Antibody Fv design against a putative Bacteroidota endonuclease

The starting design was an antibody Fv that sat across a strand of its target, a putative endonuclease from Bacteroidota, and reached onto the neighbouring loops and helices. All structures and binding effects described here came from computer prediction, not from laboratory measurement.

Target sequence: MFYVYILYSESLNVYYKGFTSNVEGRLESHLLGKSDFTSKAKDWKLVYTMDFETKRLALVEEKRLKKLNRASIEKIIAK

Starting design: VH: QVQLQQPGTELVNPGASLKMSCKTSGYTFTNGRIHWVKQTPGQGLEWIGAIRLVSGRTSYSQKFKGKATLTTDTSSSTAYMQLSSLTSEDSAVYYCARERNLSMAYWGQGTSVTVSS VL: QIVLTQSPSSLAVSVGEKVTLSCKSSQSLLFKDLGANILAWYQQKSGRSPKLLLHWASTRYSGVPDRFTGSGSGTDFTLTISSVKAEDLAVYYCQQLRDGRATFGGGTKLEIK

A model of the two together, with the target as the first chain:
Amino acid sequence: MFYVYILYSESLNVYYKGFTSNVEGRLESHLLGKSDFTSKAKDWKLVYTMDFETKRLALVEEKRLKKLNRASIEKIIAK
Amino acid sequence: QVQLQQPGTELVNPGASLKMSCKTSGYTFTNGRIHWVKQTPGQGLEWIGAIRLVSGRTSYSQKFKGKATLTTDTSSSTAYMQLSSLTSEDSAVYYCARERNLSMAYWGQGTSVTVSS
Amino acid sequence: QIVLTQSPSSLAVSVGEKVTLSCKSSQSLLFKDLGANILAWYQQKSGRSPKLLLHWASTRYSGVPDRFTGSGSGTDFTLTISSVKAEDLAVYYCQQLRDGRATFGGGTKLEIK
């Protein structure tokens, strides 16, 4: 399975939208902090995730989330 | 508000099949999963399986393969579970639940199934 | 299959006491990339549907009182009720969903003296 997620950093007061994959029925590791953006803080917390059957569906959703404004992201998290 | 609506009570004969519904409302019927859970009176929760609402892809607990069949009707936002070859051991409350954030955030009220001779 | 073992199977406490419930998993529930343990806690009162209390081991679901807290990582998890109220009479279940296939613990019945 493939996962789209949103992290929140209280220290930076920002949201990060990311993607990770699952291989052979296990979640395949993507290093948190491989991105230059996530290395800017050490207090990232997961606030939202959704899984997908295919990588294509997950990447489409990740791209959509990266285009949303903050108010829209907060509505998704609050649901 | 997300709501899952289930019939309250079903009385059925041994050997019959029963198809029960779980009608969802409050969110677009999209990428989430509906889970089905069995609870025998005075006992714990047993996971039966799950179905993705749009794709119809299913997963089942090994115990319920061949007993339970999960389907969806996206036009009515309804998930279904069919139990086959009913016996008294199938008498239980059956819940549907909608997944969010990899947990079962929303639950139906349950369908109480009694299998009697 | 991931097996969840809850203890104790039942307990009785007085209002105002602190309660600690255990859930142990046969496999790690930690998703390193998510930084989260895929474990949920549910409260079920007699005659009612289960109610989500906590997800990702320690995140309270909307509307859940602060007296309910979750802790632990990997295979060992705890639900704590800091000051029990009479309304907390229920069975408490842990549940994992690490690989899209759920399993539940056997439950802990909490009674009020």
């Amino acid at each position: 399975m493939f996962y789209v997620y949103i992290l929140y950093s209280e220290s930076l007061n920002v949201y990060y939208k990311g993607f990770t994959s699952n291989v052979e029925g296990r979640l395949e590791s993507h290093l948190l902090g491989k991105s230059d953006f996530t290395s800017k803080a050490k207090d990232w917390k997961l606030v939202y995730t959704m899984d997908f059957e295919t990588k294509r569906l997950a990447l489409v959703e990740e791209k959509r989330l990266k285009k949303l404004n903050r108010a829209s992201i907060e509505k998704i998290i609050a649901k | 508000q997300v709501q899952l609506q289930q019939p309250g009570t079903e009385l059925v004969n041994p050997g019959a099949s029963l198809k029960m519904s779980c009608k969802t409302s409050g969110y677009t019927f999209t990428n989430g999963r509906i889970h089905w859970v069995k609870q025998t009176p005075g006992q714990g929760l047993e996971w039966i399986g799950a179905i993705r609402l749009v794709s119809g892809r299913t997963s089942y607990s090994q115990k319920f393969k061949g007993k339970a069949t999960l389907t969806t009707d996206t036009s009515s936002s309804t998930a279904y579970m069919q139990l086959s070859s009913l016996t008294s051991e199938d008498s239980a409350v059956y819940y549907c639940a909608r997944e969010r954030n990899l947990s079962m955030a929303y639950w139906g009220q349950g369908t109480s199934v009694t299998v009697s001779s | 299959q991931i097996v969840l073992t809850q203890s104790p199977s039942s307990l009785a406490v007085s209002v105002g006491e602190k309660v600690t419930l255990s859930c142990k998993s046969s496999q790690s529930l930690l998703f390193k990339d998510l930084g989260a343990n895929i474990l949920a806690w549910y409260q079920q009162k007699s005659g009612r549907s289960p109610k989500l209390l906590l997800h990702w081991a320690s995140t309270r679901y909307s509307g859940v009182p602060d007296r309910f807290t979750g802790s632990g990582s990997g295979t060992d998890f705890t639900l704590t009720i800091s000051s029990v109220k009479a309304e907390d009479l229920a069975v408490y279940y842990c549940q994992q969903l690490r690989d899209g296939r759920a399993t539940f613990g056997g439950g802990t019945k909490l009674e009020i003296k």

Binder residues are marked VH or VL and numbered sequentially along each chain. VH Arg33 and Arg52 formed salt bridges with an acidic patch on the target, Asp51 and Glu53. CDR-H3 lay against target Tyr48 and Thr49 and reached the C-terminal Lys79. VL Trp56 covered the target strand from Leu46 to Thr49, while CDR-L1 met target Tyr3, Tyr5, Thr20 and Leu27. Each variant was built on the best design so far, the incumbent, and compared with it.

Variant 1. VH R57S replaced a CDR-H2 arginine that rested against target Glu53. Following this swap, the complex was predicted to be more stable, and it became the incumbent. Ser57 only grazed Glu53, and VH Asn31 lost contact with target Met50. The arginine had formed no salt bridge, so it may have been a long, flexible side chain that gave little in return.

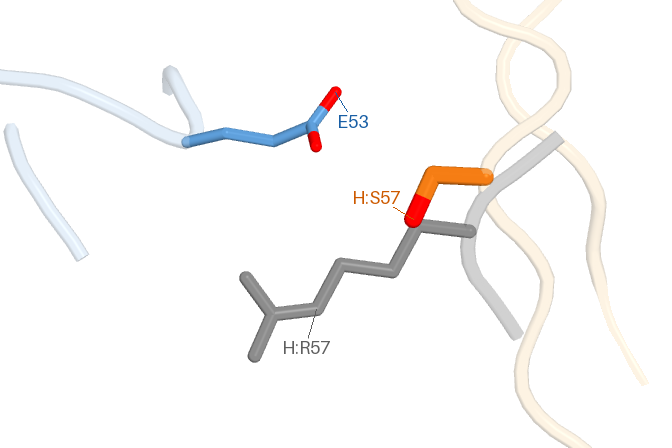
VH R57S beside target Glu53, with the old side chain gray, the new one orange and the target's residues blue. In every panel, a dashed line is a polar contact in that particular model; the description keeps to bonds found in a majority of the models.

Variant 2. VH R52K altered the CDR-H2 arginine that bridged to target Asp51 and Glu53, hydrogen-bonded to the Asp51 backbone and touched Phe52. Relative to the incumbent, the variant probably bound worse in the model. Lysine kept the bonds to Asp51 but lost the Glu53 salt bridge and the Phe52 contact. Arginine's broad guanidinium group seemed better able to span both acids from here.

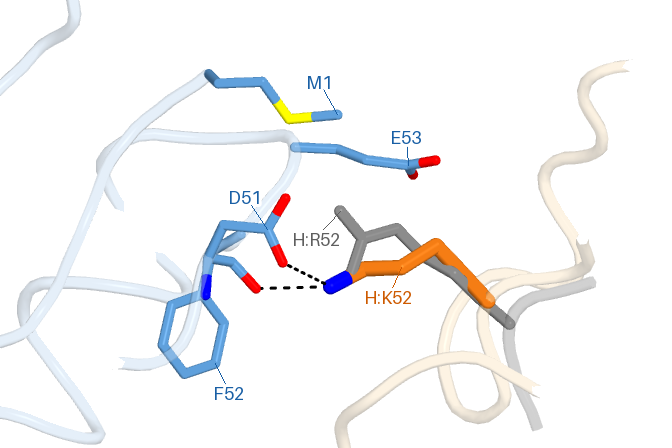
VH R52K with target Asp51, Phe52 and Glu53.

Variant 3. VH L102V+Y106L changed two CDR-H3 residues. Leu102 had packed against target Tyr3, Thr49 and Asp51, while Tyr106 only brushed Lys79. With these swaps in place, predicted binding fell. Val102 no longer reached Asp51, Leu106 made no lasting contact, and VH Asn31 and Ser55 lost hydrogen bonds to the target. Valine may have been too short, though either swap could have been responsible.

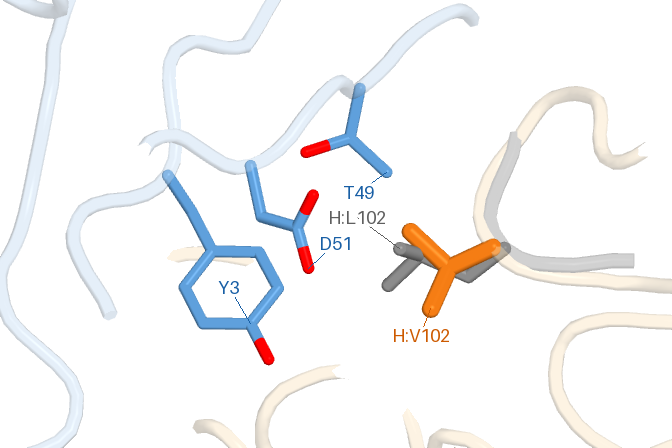
VH L102V with target Tyr3, Thr49 and Asp51.

Variant 4. VH R33Y removed a CDR-H1 arginine that formed a salt bridge with target Asp51. Following the swap, the modelled complex was much less stable. Tyrosine lay against target Met1 and Asp51 but offered no charge. The likely cost was leaving that carboxylate inside the interface, near VH Glu99, with less positive charge to balance it.

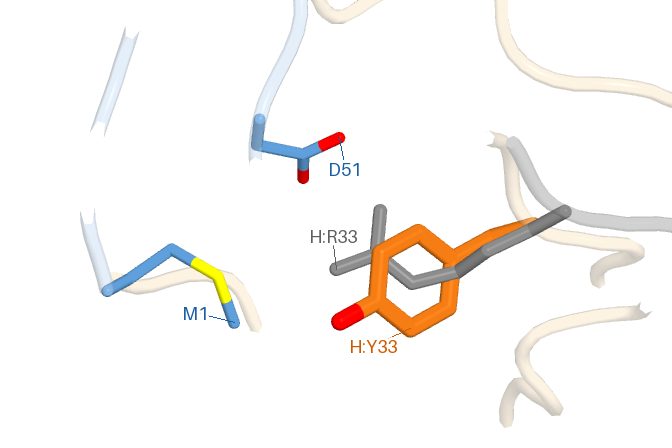
VH R33Y with target Met1 and Asp51.

Variant 5. VH R100Y replaced the CDR-H3 arginine that hydrogen-bonded to the backbone of target Ile76, Ile77 and Lys79. The variant was predicted to bind worse than the incumbent. Tyrosine still leaned on Lys79 but kept only the Ile77 bond, and several neighbouring contacts shifted. A helix end exposes carbonyl oxygens, which a positive side chain rich in hydrogen-bond donors probably served better than a hydroxyl.

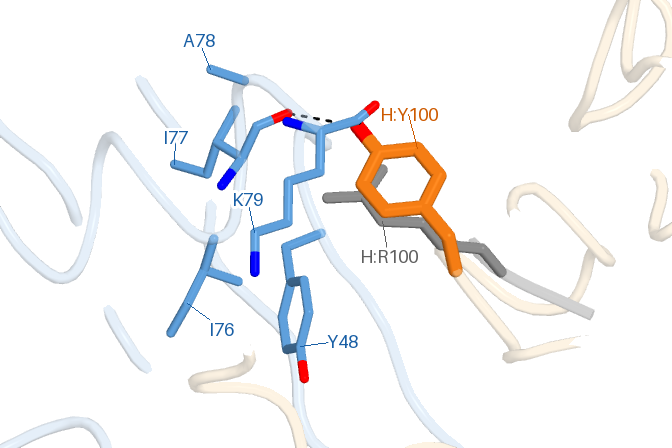
VH R100Y with target Tyr48 and the stretch from Ile76 to Lys79.

Variant 6. VH S57G+Y106Q changed two residues at the rim, which had lightly touched target Glu53 and Lys79, respectively. With the pair in place, computed binding fell. Gly57 stayed marginally in touch with Glu53, Gln106 had no steady partner, and VL Trp56 lost target Thr49. These small changes did not clearly explain the result; glycine's flexibility or the missing aromatic ring may have unsettled the loops.

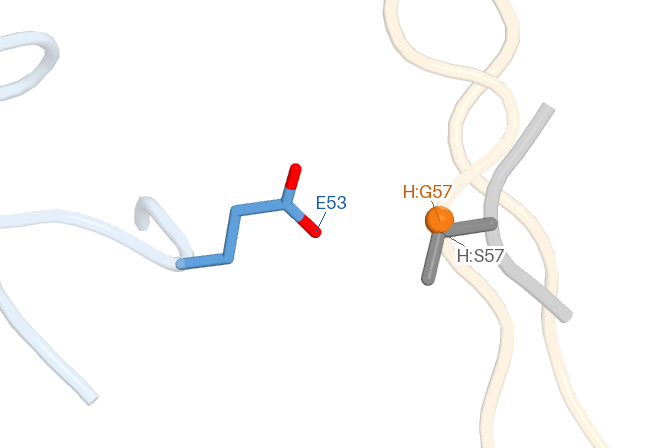
VH S57G beside target Glu53.

Variant 7. VH Y27I replaced a CDR-H1 tyrosine that lay against target Lys79. Following the swap, the complex was predicted to be about equally stable, so the incumbent stayed. Isoleucine made no consistent target contact, while VH Arg100 picked up target Tyr48. The ring's contact with a flexible terminal lysine appeared dispensable.

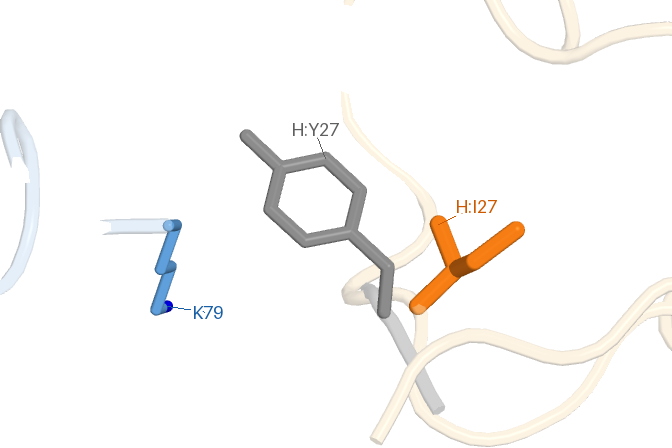
VH Y27I beside target Lys79.

Variant 8. VH R33K+E99Q was combined with VL D33G. VH Arg33 had paired with target Asp51, VH Glu99 in CDR-H3 had sat close to that same acid, and VL Asp33 in CDR-L1 had hydrogen-bonded to target Thr20. Relative to the incumbent, the modelled variant probably bound better, and all three swaps were carried forward. VH Lys33 bridged to both Asp51 and Glu53, VH Gln99 hydrogen-bonded to Asp51, and VL Gly33 made a backbone-to-backbone bond with target Leu27. Turning a charge repulsion into a hydrogen bond was a plausible source of the gain, but no swap was isolated here.

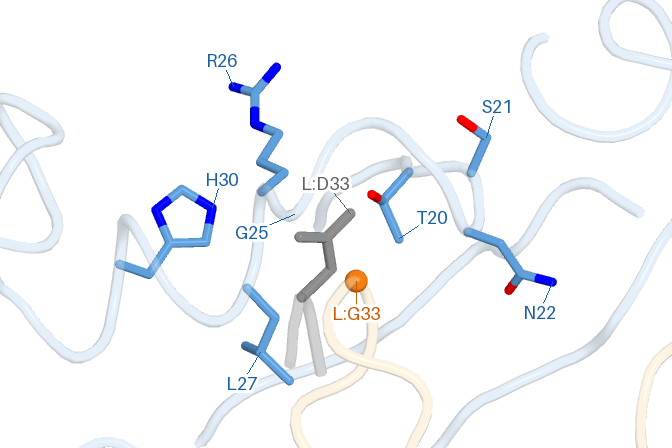
VL D33G with target Thr20, Asn22, Gly25 and Leu27.

Variant 9. VH N101S was paired with VL K32R. Asn101 in CDR-H3 had packed against target Tyr48 and bonded to the Thr49 backbone, while Lys32 in CDR-L1 only skimmed target Glu28. With both in place, predicted binding fell sharply. Serine kept the backbone bond but lost Tyr48, Arg32 found no steady partner, and VL Trp56 slipped off Thr49. Looser packing along the strand may have contributed, although the VL swap could not be ruled out.

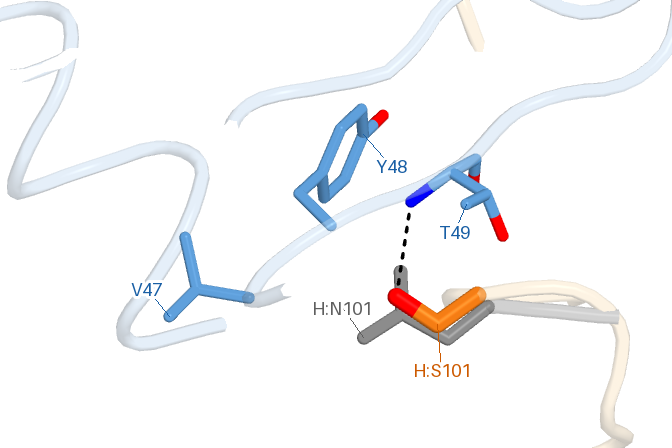
VH N101S with target Val47, Tyr48 and Thr49.

Variant 10. VL A36V enlarged a CDR-L1 alanine that scarcely reached target Leu46. Following the swap, the computed complex was about as stable as before, and alanine was retained. Valine did pack against Leu46, but this small hydrophobic addition apparently counted for little.

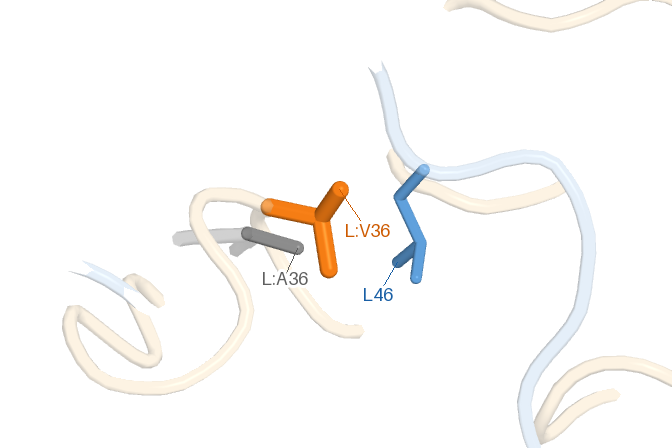
VL A36V beside target Leu46.

Variant 11. VH K33R restored the original arginine where lysine had bridged to target Asp51 and Glu53. Relative to the incumbent, it was expected to bind about the same, and lysine stayed. Arginine now made the same salt bridges. The position seemed to need a positive charge from either residue, which suggested that the gain in variant 8 came from its other swaps.

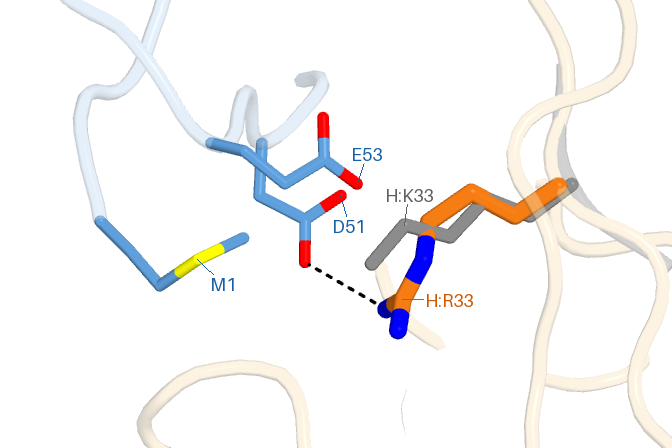
VH K33R with target Met1, Asp51 and Glu53.

Variant 12. VH N101D+L102I was combined with VL L34M. The VH pair had gripped target Tyr3, Tyr48, Thr49 and Asp51, and Leu34 in CDR-L1 had touched target Tyr3 and Leu27. With these swaps in place, predicted binding dropped steeply. The model could not place the Fv reliably, so no new contacts could be read. A negative charge facing the target backbone, or a β-branched residue at VH 102, might have disturbed the fit of CDR-H3.

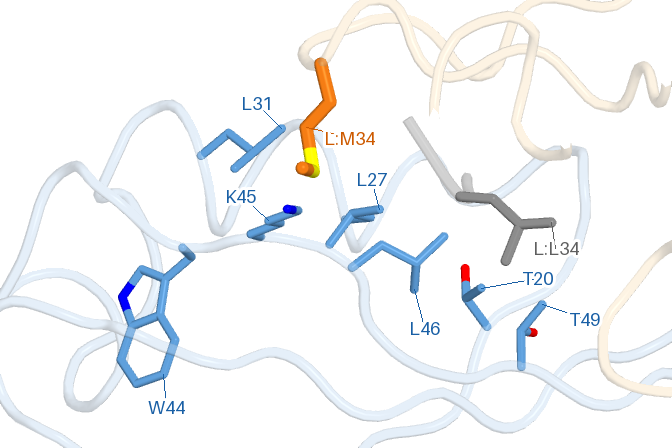
VL L34M overlaid on the earlier design's pose, with target Thr20, Leu27, Leu46 and Thr49.

Variant 13. VH L102F was combined with VL K32R+L34F. Both leucines had touched target Tyr3, with VH Leu102 also on Thr49 and Asp51 and VL Leu34 on Leu27; VL Lys32 had grazed Glu28. Following these swaps, the modelled complex was far less stable. Phe102 kept the same partners, Phe34 added target Val23 and Leu46, and Arg32 just reached Val23. However, VH Lys33 lost its Glu53 salt bridge and VL Trp56 lost Thr49. The rings may have crowded the interface, though K32R, shared with variant 9, was also a suspect.

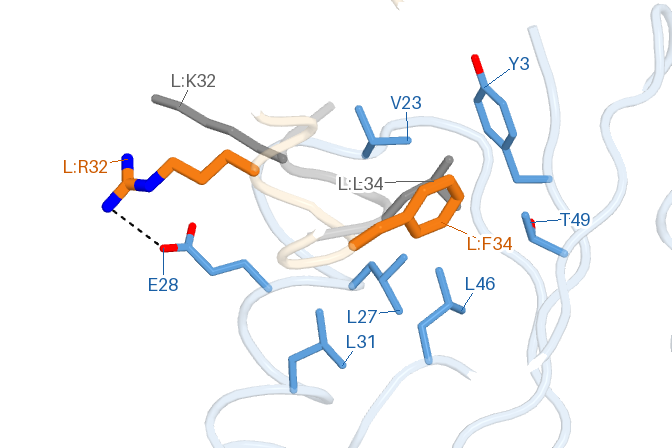
VL L34F+K32R with target Tyr3, Val23, Leu27, Glu28 and Leu46.

Variant 14. VH Y106W was paired with VL G33N. Tyr106 had been at the edge of target Lys79, and Gly33 had bonded through its backbone to target Leu27. The variant was predicted to bind better than the incumbent and replaced it. Trp106 had no steady target contact. VL Asn33 hydrogen-bonded to target Thr20 and the Asn22 backbone, and its own backbone paired with Val23 and Gly25. VL Lys32 also bonded to the Val23 backbone and packed against Glu24. This network made asparagine the likelier contributor, though tryptophan may have helped indirectly.

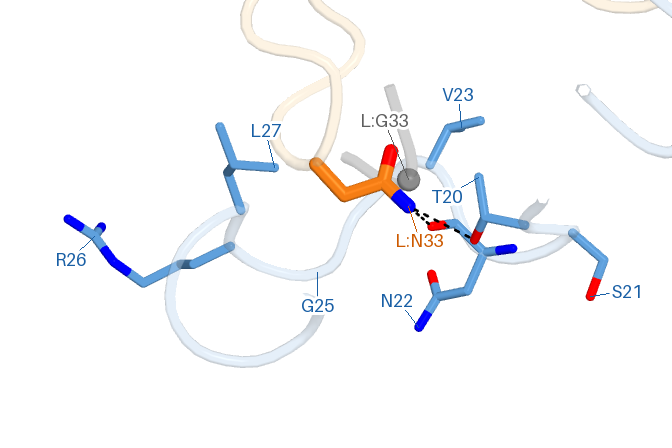
VL G33N with target Thr20, Asn22, Val23, Gly25 and Leu27.

Variant 15. VH N31Y+L102I was combined with VL R98E. Asn31 in CDR-H1 had touched target Met50 and bonded to Glu61, Leu102 had packed against Tyr3, Thr49 and Asp51, and Arg98 in CDR-L3 had formed a salt bridge with target Glu24. With all three in place, computed binding fell a long way. No dependable pose emerged. Glu98 would be expected to repel Glu24, and L102I had also featured in variant 12, but the causes could not be separated.

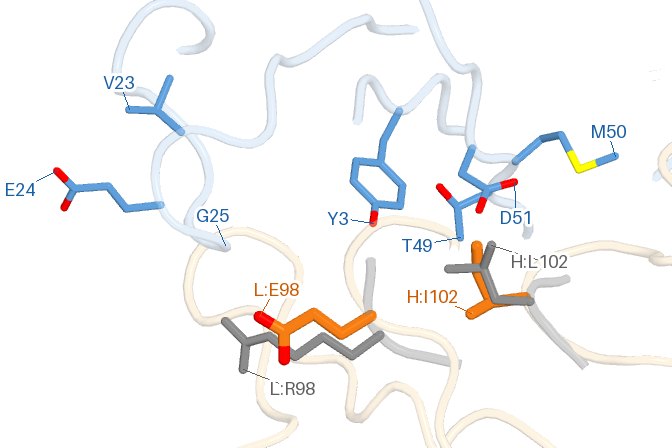
VH L102I and VL R98E with target Tyr3, Glu24, Thr49 and Asp51.

Variant 16. VH Q99R replaced the glutamine that hydrogen-bonded to target Asp51. Following the swap, the complex was predicted to be less stable. Arginine packed against Asp51 and formed a salt bridge with it, so the contacts alone did not explain the loss. VH Lys33 and Arg52 already served that acid, and another bulky cation may have crowded or repelled them.

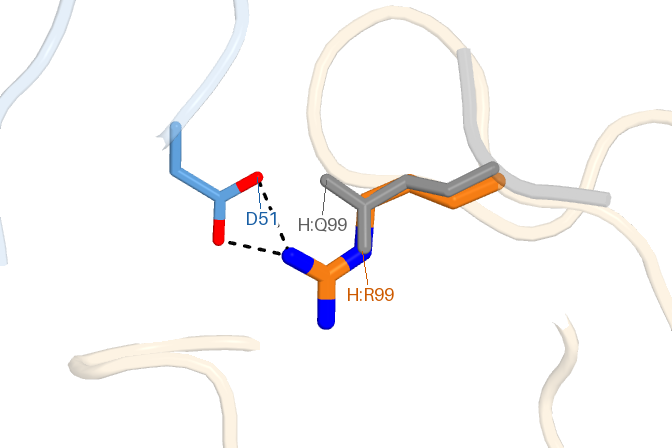
VH Q99R beside target Asp51.

The best design overall was variant 14, which differed from the start by VH R33K+R57S+E99Q+Y106W and VL D33N. It was predicted to bind far better than the starting design, and its interface was modelled with confidence.

Final design: VH: QVQLQQPGTELVNPGASLKMSCKTSGYTFTNGKIHWVKQTPGQGLEWIGAIRLVSGSTSYSQKFKGKATLTTDTSSSTAYMQLSSLTSEDSAVYYCARQRNLSMAWWGQGTSVTVSS VL: QIVLTQSPSSLAVSVGEKVTLSCKSSQSLLFKNLGANILAWYQQKSGRSPKLLLHWASTRYSGVPDRFTGSGSGTDFTLTISSVKAEDLAVYYCQQLRDGRATFGGGTKLEIK

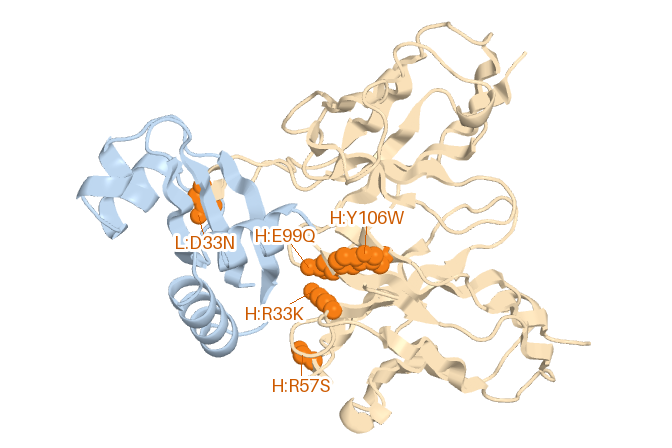
The whole final complex, with the target pale blue, the binder pale orange and the side chains that differ from the start as orange spheres.

At target Asp51 and Glu53, the predictions favored balanced positive charge: arginine at VH 52, lysine or arginine at VH 33, and neutral glutamine at VH 99, with a small serine nearby at VH 57. They favored arginine at VH 100 for the backbone at the target's C-terminal helix end. Along the target strand, the best designs kept VH Asn101, VH Leu102 and VL Trp56, although the first two were only changed alongside other swaps and the last was never varied. At the target loop from Asn22 to Gly25, the preferred design offered hydrogen bonds from VL Asn33 and a positive partner for Glu24 in VL Arg98.

The predictions argued against tyrosine at VH 33 or 100, lysine at VH 52 and an extra cation at VH 99. Less directly, they disfavored an acid at VH 99, reshaping VH 101 or 102, and changing VL Lys32 or Leu34. Gaining or losing peripheral packing at VL 36 or VH 27 made little predicted difference.